Substitutions in a minibinder against a bacterial VOC family protein

The surface that the binder covers on this bacterial VOC family protein combines an exposed β-strand, the hydrophobic side chains around it, and a nearby loop bearing a tryptophan. The binder has 93 residues. All structures and binding effects described here come from computation, not from laboratory measurement.

Target sequence: MPFMYCEDAGAAADFYKKVFEATELHRAVEHGRASHVQLAIGNTRVMLSDATMPHVAESIAKGYVRTPHQLPGTPLHLYLYVPDADAAFQRAIDSGSEMVHPVEDEPWGDRCGGVRDPFGHIWYIATPLKDVRR

Starting binder sequence: SDRYYLLVVFRDADGNVIVIAPSDDPDEPAQYRLRRRRVGGRVRYTFRPYRVRVRLPRRPARRALRAAFAALFPGADPEEAAEIKRQAREQLA

The two are predicted to dock like this:
């Protein structure tokens, strides 16, 4: 299960629900904020961890954790297959994401585009070419 | 047939790509490696299951390979990008 550090885990959960049709499985609240949010995206679970929590702030101070915004570039990418890459990409852009790569037909068999979400995570959003509706 | 399928993709210091795919057991995810090797002065990419003890359907492996090739493009110059595309076509044919 991937752990994704965000400056606002509650806002990130709302974003992924809207953009990727994520469903919330569980939420922990600490200090009046969502400290952790577990989401389902299709058959995959992700954990959102709020970087403002004291134990995460301590790990950041010790150099064990960095949020995407604390790095010059992220060491990982999230590659997400969706039913309609064009539609999901557009929802991501309309919800405050920055385009990293336009949506294009790629030689490896996907129609794929890339965004940096408002929390700094990089998503490649793909639909297999055989499933693209023209 | 699932509407959404998430892969976690990262690179190591040697330029290999690691792909982590979901499984029915969250404690035993499927792992794949696209290894970057220099052979006779040429860069070659070889795809192998990495720390996999569970046989996976062919479709998850092909998805992992596609995601691994996509992860090589950030920072690639045009000549390197063309070679990555050529090897991707060859391996995904």
């Amino acid at each position: 299960m991937p752990f994704m550090y965000c400056e606002d885990a509650g806002a990130a959960a709302d974003f992924y629900k809207k953009v990727f049709e994520a469903t919330e499985l569980h939420r922990a609240v600490e200090h009046g904020r969502a400290s952790h949010v577990q989401l389902a995206i299709g058959n995959t679970r992700v954990m959102l961890s709020d970087a403002t929590m004291p134990h995460v702030a301590e790990s950041i101070a010790k150099g064990y954790v960095r949020t995407p915004h604390q790095l010059p570039g992220t060491p990982l990418h999230l590659y997400l297959y969706v039913p309609d890459a064009d539609a999901a990409f557009q929802r991501a852009i309309d919800s405050g994401s920055e385009m990293v790569h336009p949506v294009e037909d790629e030689p490896w068999g996907d129609r794929c585009g890339g965004v940096r979400d408002p929390f700094g995570h990089i998503w490649y959003i793909a639909t297999p070419l055989k499933d693209v509706r023209r | 047939s699932d509407r959404y399928y998430l892969l976690v993709v990262f690179r190591d210091a040697d330029g290999n790509v690691i792909v982590i795919a979901p499984s029915d057991d969250p404690d035993e995810p499927a792992q794949y490696r696209l290894r970057r090797r220099r052979v006779g002065g040429r860069v070659r990419y070889t795809f192998r299951p990495y720390r996999v003890r569970v046989r996976l359907p062919r479709r998850p492996a092909r998805r992992a390979l596609r995601a691994a090739f996509a992860a090589l493009f950030p920072g690639a110059d045009p000549e390197e990008a063309a070679e990555i595309k050529r090897q991707a076509r060859e391996q995904l044919a």

In the starting model, the binder's first strand pairs with the target's strand H77 to Y81 through backbone hydrogen bonds. The binder's first helix lies over the target's Y79, Y81 and W108, and its second helix reaches the target's P107 and W108. Every substitution is in the binder, and each mutant is built from, and compared with, the best design so far, called the incumbent.

1. R3->M with F73->Y leaves the predicted hold on the target about as it was. In a binder loop, R3 grazes the target's E21 and Y81 to P83, and methionine only brushes Y81 and P83. In the first helix, tyrosine rests on the target's W108 as phenylalanine does. Binder L6 loses contact with target W123, and binder R66 its salt bridge to target D110, at no evident net cost. The incumbent stays.

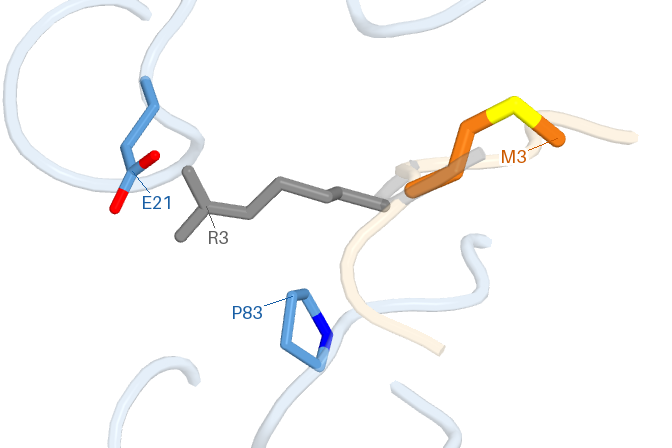
R3->M near the target's E21 and P83, with the old side chain gray, the new one orange and target residues blue. Only one of the repeated predictions is pictured each time, with dashes for its possible hydrogen bonds; the text goes by what most predictions agree on, which may be fewer bonds.

2. In the mutant carrying R66->V and L92->A, the modelled interaction is weakened. From the first helix, R66 lies against the target's W108 and D110, hydrogen-bonding to the backbone of the former and forming a salt bridge with the latter. Valine hardly reaches either. Alanine gives up the contact that L92, in the second helix, makes with W108, and binder F73 also leaves that ring. Either substitution could be responsible, and neither is kept.

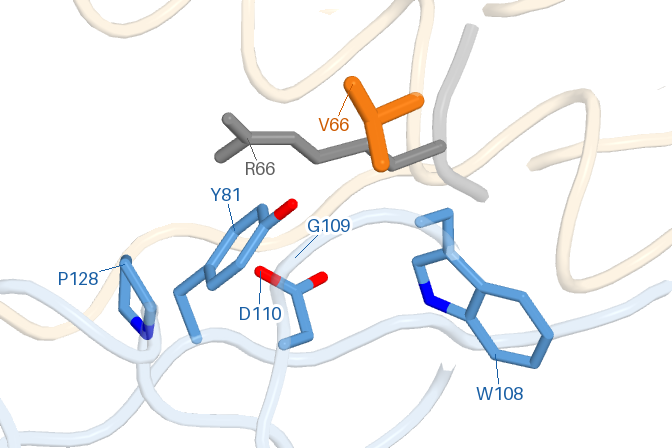
R66->V with the target's Y81, W108, G109, D110 and P128.

3. Put simply, F73->L is predicted to make the binder stick about as tightly as before. Leucine takes over the contact with the target's W108. Together with the earlier tyrosine, this suggests that a sizeable hydrophobic side chain suffices here, aromatic or not. F73 remains.

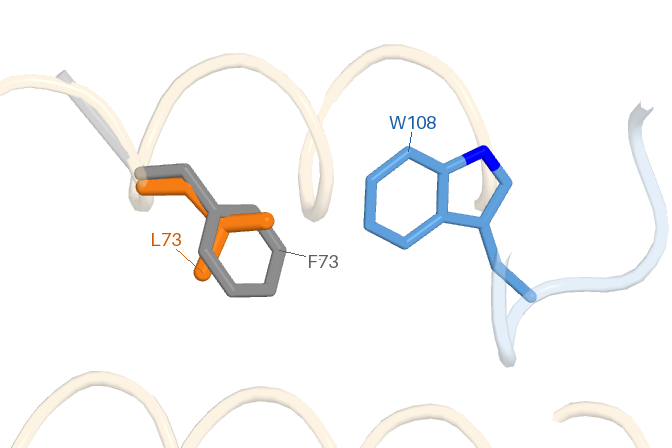
F73->L beside the target's W108.

4. V9->Y with R66->K likely disfavors complex formation, according to the prediction. In the incumbent, V9 pairs its backbone with the target's H77 while R66 engages the target's W108 and D110. The mutant has no reliable modelled position on the target, so its contacts cannot be read. Tyrosine may crowd the strand, or lysine may be a poor stand-in for arginine's broad hydrogen-bonding group. Both are dropped.

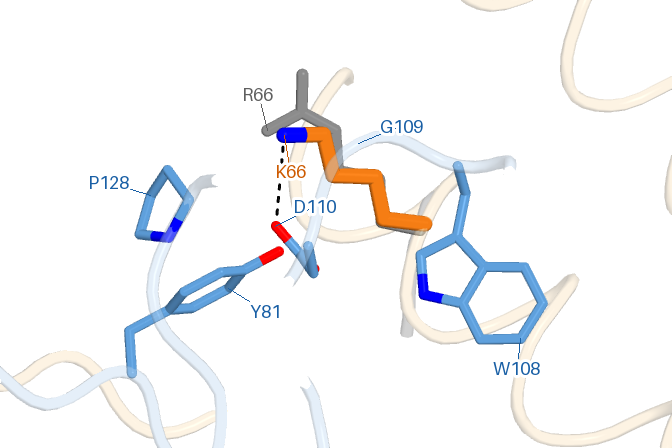
R66->K with the target's Y81, W108, G109, D110 and P128.

5. With V8->T and P74->F, the incumbent is predicted to be outperformed. On the binder's first strand, position 8 trades contact with the target's P2 for L76. In the first helix, P74 only skims the target's H77, H101 and Y124, whereas phenylalanine settles against H101, W108, C112 and Y124. Filling this largely aromatic patch is a plausible source of the gain, though neither substitution is tested alone. Both enter the new incumbent.

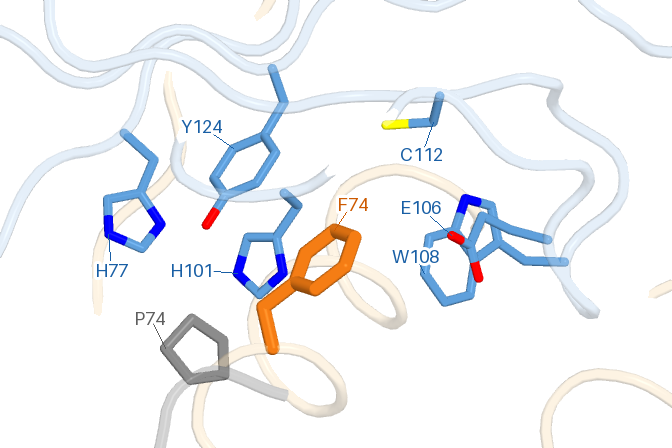
P74->F among the target's H77, H101, E106, W108, C112 and Y124.

6. Applied to the incumbent, R35->E is computed to be roughly binding-neutral. Position 35, on the binder's third strand, makes no lasting contact with the target as either residue, which probably explains why even reversing its charge matters so little. R35 is retained.

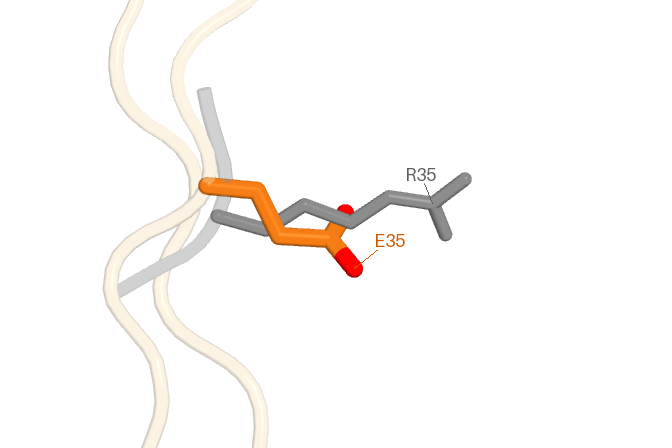
R35->E, with no target residue close enough to be drawn.

7. L7->A leaves the predicted grip on the target far looser. L7 sits in the middle of the paired strand, with its backbone bonded to the target's Y79 and its side chain against Y79 and Y81. The alanine mutant cannot be placed on the target with confidence. Since alanine can make the same backbone bonds, the missing hydrophobic bulk is the likely cause. L7 stays.

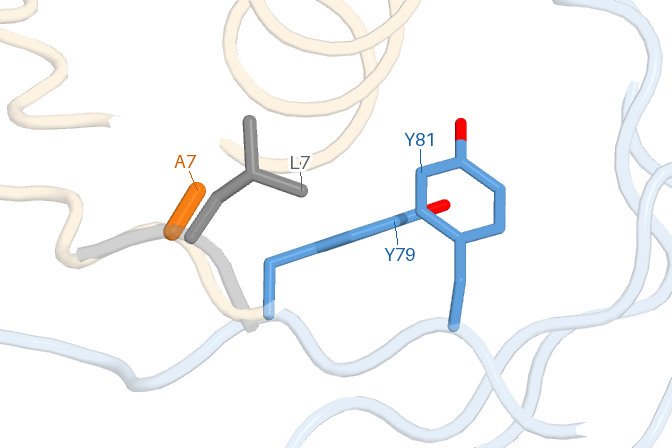
L7->A next to the target's Y79 and Y81.

8. In the K85->A mutant, the predicted interaction is strengthened. Both residues touch the target's P107 from the second helix, but new contacts appear elsewhere: binder A88 with target W108, binder F74 with target E106, and binder Y5 with target N43. Removing a long, charged side chain may let the helix sit more snugly against the loop. A85 is carried forward.

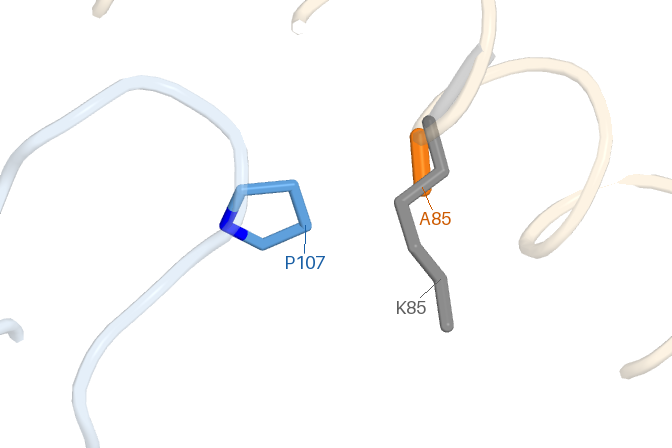
K85->A beside the target's P107.

9. Y4->M makes the binder stick about as well as before in the model. Just ahead of the first strand, Y4 contacts the target's F20, E21, I41, L80, V82 and P83 and hydrogen-bonds to E21. Methionine touches only F20, G42 and V82, while binder L6 gains a backbone hydrogen bond to target T44, perhaps in compensation. A well-connected residue is not necessarily irreplaceable. The incumbent keeps Y4.

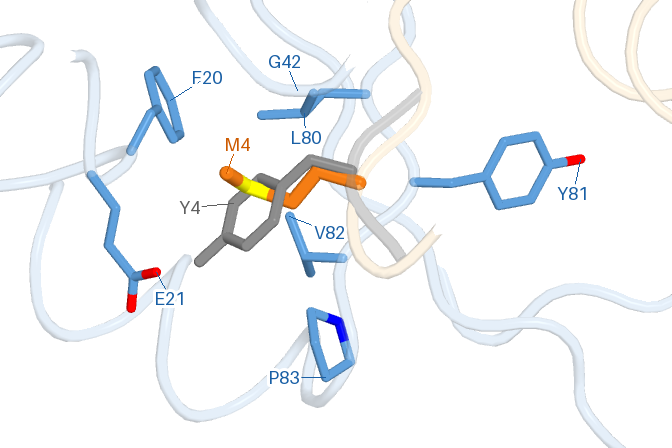
Y4->M with the target's F20, E21, G42, L80, V82 and P83.

10. A88->L is expected to disfavor complex formation. Leucine meets the target's W108, as alanine does, and binder F73 gains contact with the target's P107, but binder R89 loses its own. The larger side chain may push the second helix off its seat on this loop. A88 is retained.

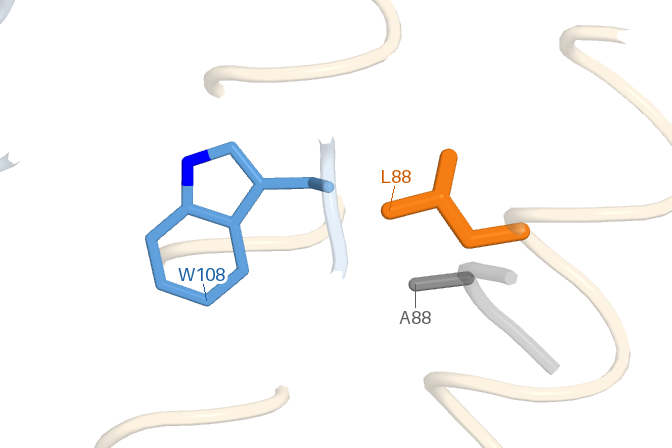
A88->L against the target's W108.

11. Once F10->E is made, the mutant is predicted to outperform the incumbent. This position on the first strand touches the target's L76 both before and after, so the contacts do not explain the gain. Glutamate may simply suit a partly exposed site better than an aromatic ring does. E10 joins the incumbent.

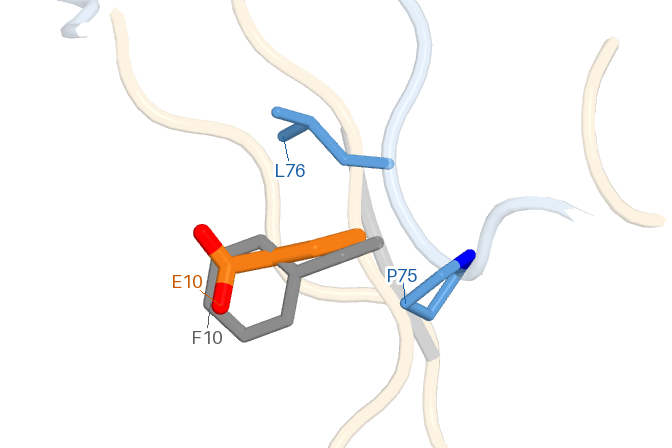
F10->E near the target's P75 and L76.

12. Applied together, L7->E and E10->I strongly disfavor predicted binding. E7 keeps the backbone bond to the target's Y79 but no longer packs against Y79 or Y81, and I10 only grazes the target's P75 and L76. Binder L6 gains contact with target W123, which is evidently not enough. Losing the leucine again looks costly, although replacing E10 may contribute too. Neither substitution is kept.

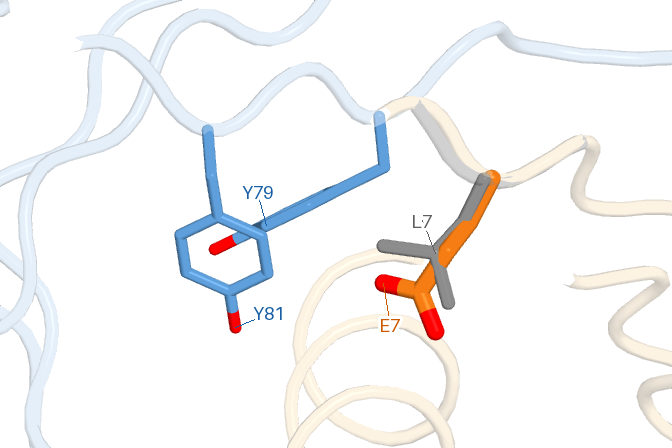
L7->E next to the target's Y79 and Y81.

13. V9->I leaves the modelled hold on the target tighter. Isoleucine, like valine, is β-branched and suits a strand, and it keeps the backbone bond and packing with the target's H77. Elsewhere, binder L6 meets target W123 and binder R63 gains a hydrogen bond involving the backbone with target Y81. Binder R66 trades its salt bridge with target D110 for simple packing, and binder F74 leaves target E106 and C112. The extra carbon may subtly reseat the interface, and I9 is carried forward.

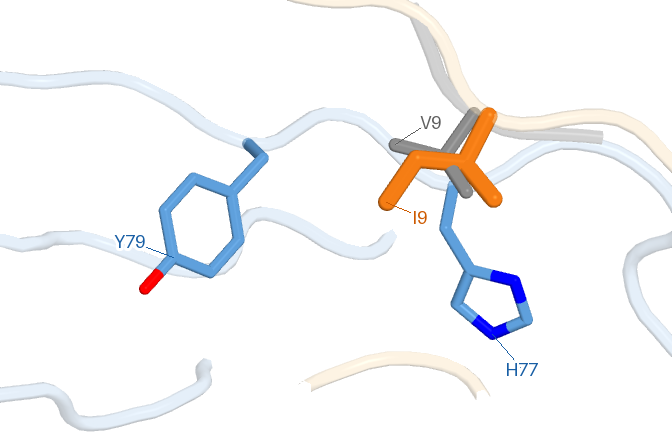
V9->I beside the target's H77 and Y79.

14. In the R3->Q mutant, the computed interaction is essentially preserved. Glutamine rests on the target's P83 as arginine now does, though binder Y4 loses touch with target L80. As the earlier methionine also suggests, this peripheral position seems not to need a positive charge. The incumbent is unchanged.

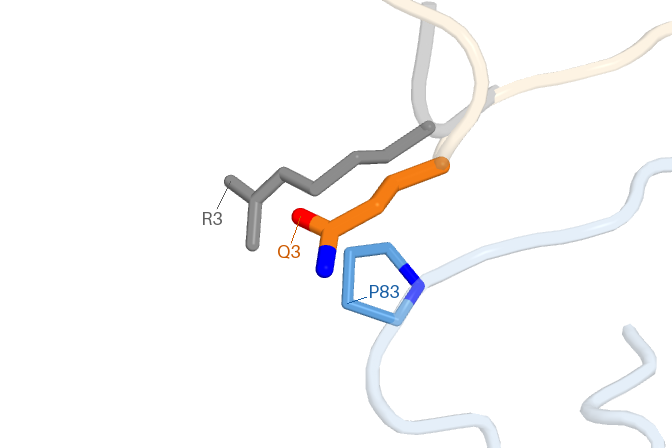
R3->Q beside the target's P83.

15. Put simply, R66->T is predicted to make the binder stick less tightly. Threonine still touches the target's W108 but loses the hydrogen bond to its backbone and the contact with D110. Binder R63 also loses its bond to target Y81, and easing a like-charge approach between binder R59 and target K130 does not make up for it. Arginine's reach and hydrogen bonding probably both matter, which fits the earlier valine and lysine mutants. R66 stays.

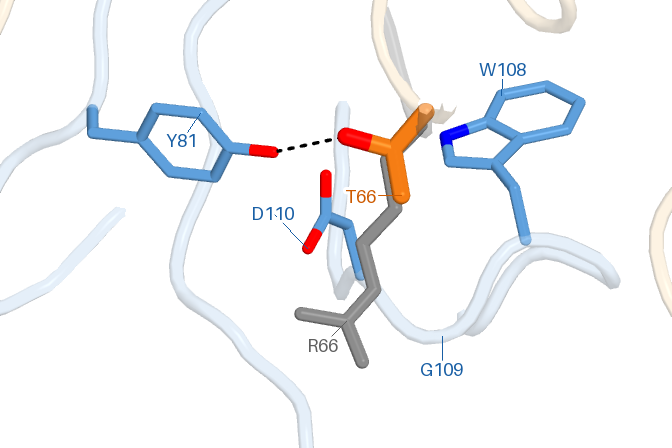
R66->T with the target's Y81, W108, G109 and D110.

16. A70->R likely disfavors complex formation in the model. From the first helix, A70 nestles against the target's Y79 and W108. Arginine keeps these contacts and extends to the target's C112 and Y124, but binder F74 loses Y124. The long, charged side chain appears to intrude on space that F74 uses better, so A70 is retained.

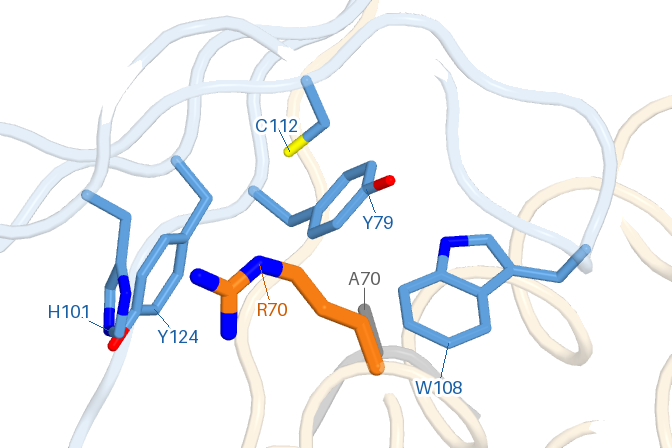
A70->R among the target's Y79, H101, W108, C112 and Y124.

17. With L7->Y, the incumbent is predicted to remain the better binder. Tyrosine keeps the backbone bond to the target's Y79 and the contact with Y81, but no longer packs on Y79, and binder Y5 loses contact with target N43. Taken with alanine and glutamate, this suggests that the site needs leucine's shape as well as hydrophobic bulk. L7 stays.

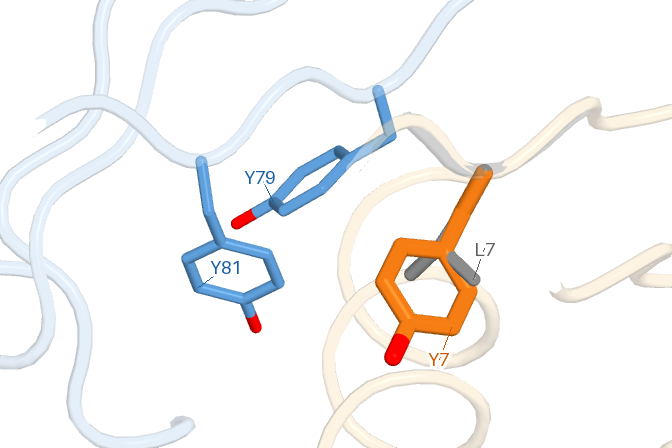
L7->Y next to the target's Y79 and Y81.

The best design overall carries V8->T, V9->I, F10->E, P74->F and K85->A. It is predicted to bind far better than the starting design, and its interface is modelled with confidence.

Final binder sequence: SDRYYLLTIERDADGNVIVIAPSDDPDEPAQYRLRRRRVGGRVRYTFRPYRVRVRLPRRPARRALRAAFAALFFGADPEEAAEIARQAREQLA

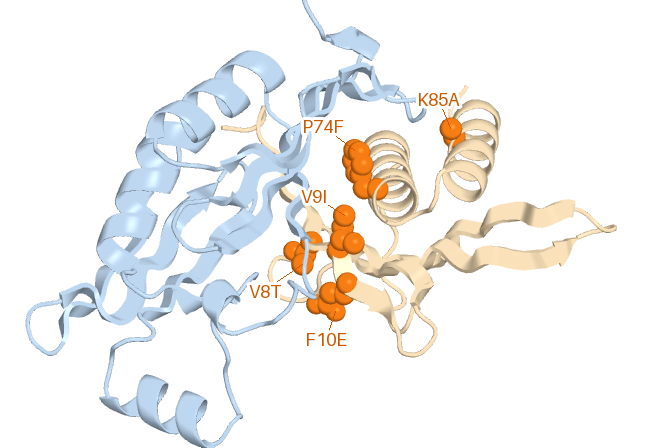
The whole final complex, with the target pale blue, the binder pale orange and the side chains that differ from the start as orange spheres.

For this target, the predictions favor a binder strand whose positions 5, 7 and 9 pair with the target's Y81, Y79 and H77. Position 7 is especially sensitive and prefers leucine, which packs on both tyrosines. Isoleucine is favored over valine at 9, and glutamate over phenylalanine at 10. Binder Y4 and L6 cover the hydrophobic surface around the target's L80, although methionine also serves at 4.

Around the target's W108, the predictions favor arginine at binder position 66 to reach the loop backbone, and a sizeable hydrophobic residue at 73. Phenylalanine at 74 fills the patch by the target's H101 and Y124, though its benefit is seen only together with T8. Alanine is preferred at 70, 85 and 88, where the helices pass close to the target, while positions 3 and 35 tolerate the changes tried.

The predictions argue against shrinking, charging or enlarging binder L7, shortening R66, or putting long side chains at 70 and 88. Across this surface, a close fit appears to count for more than added bulk.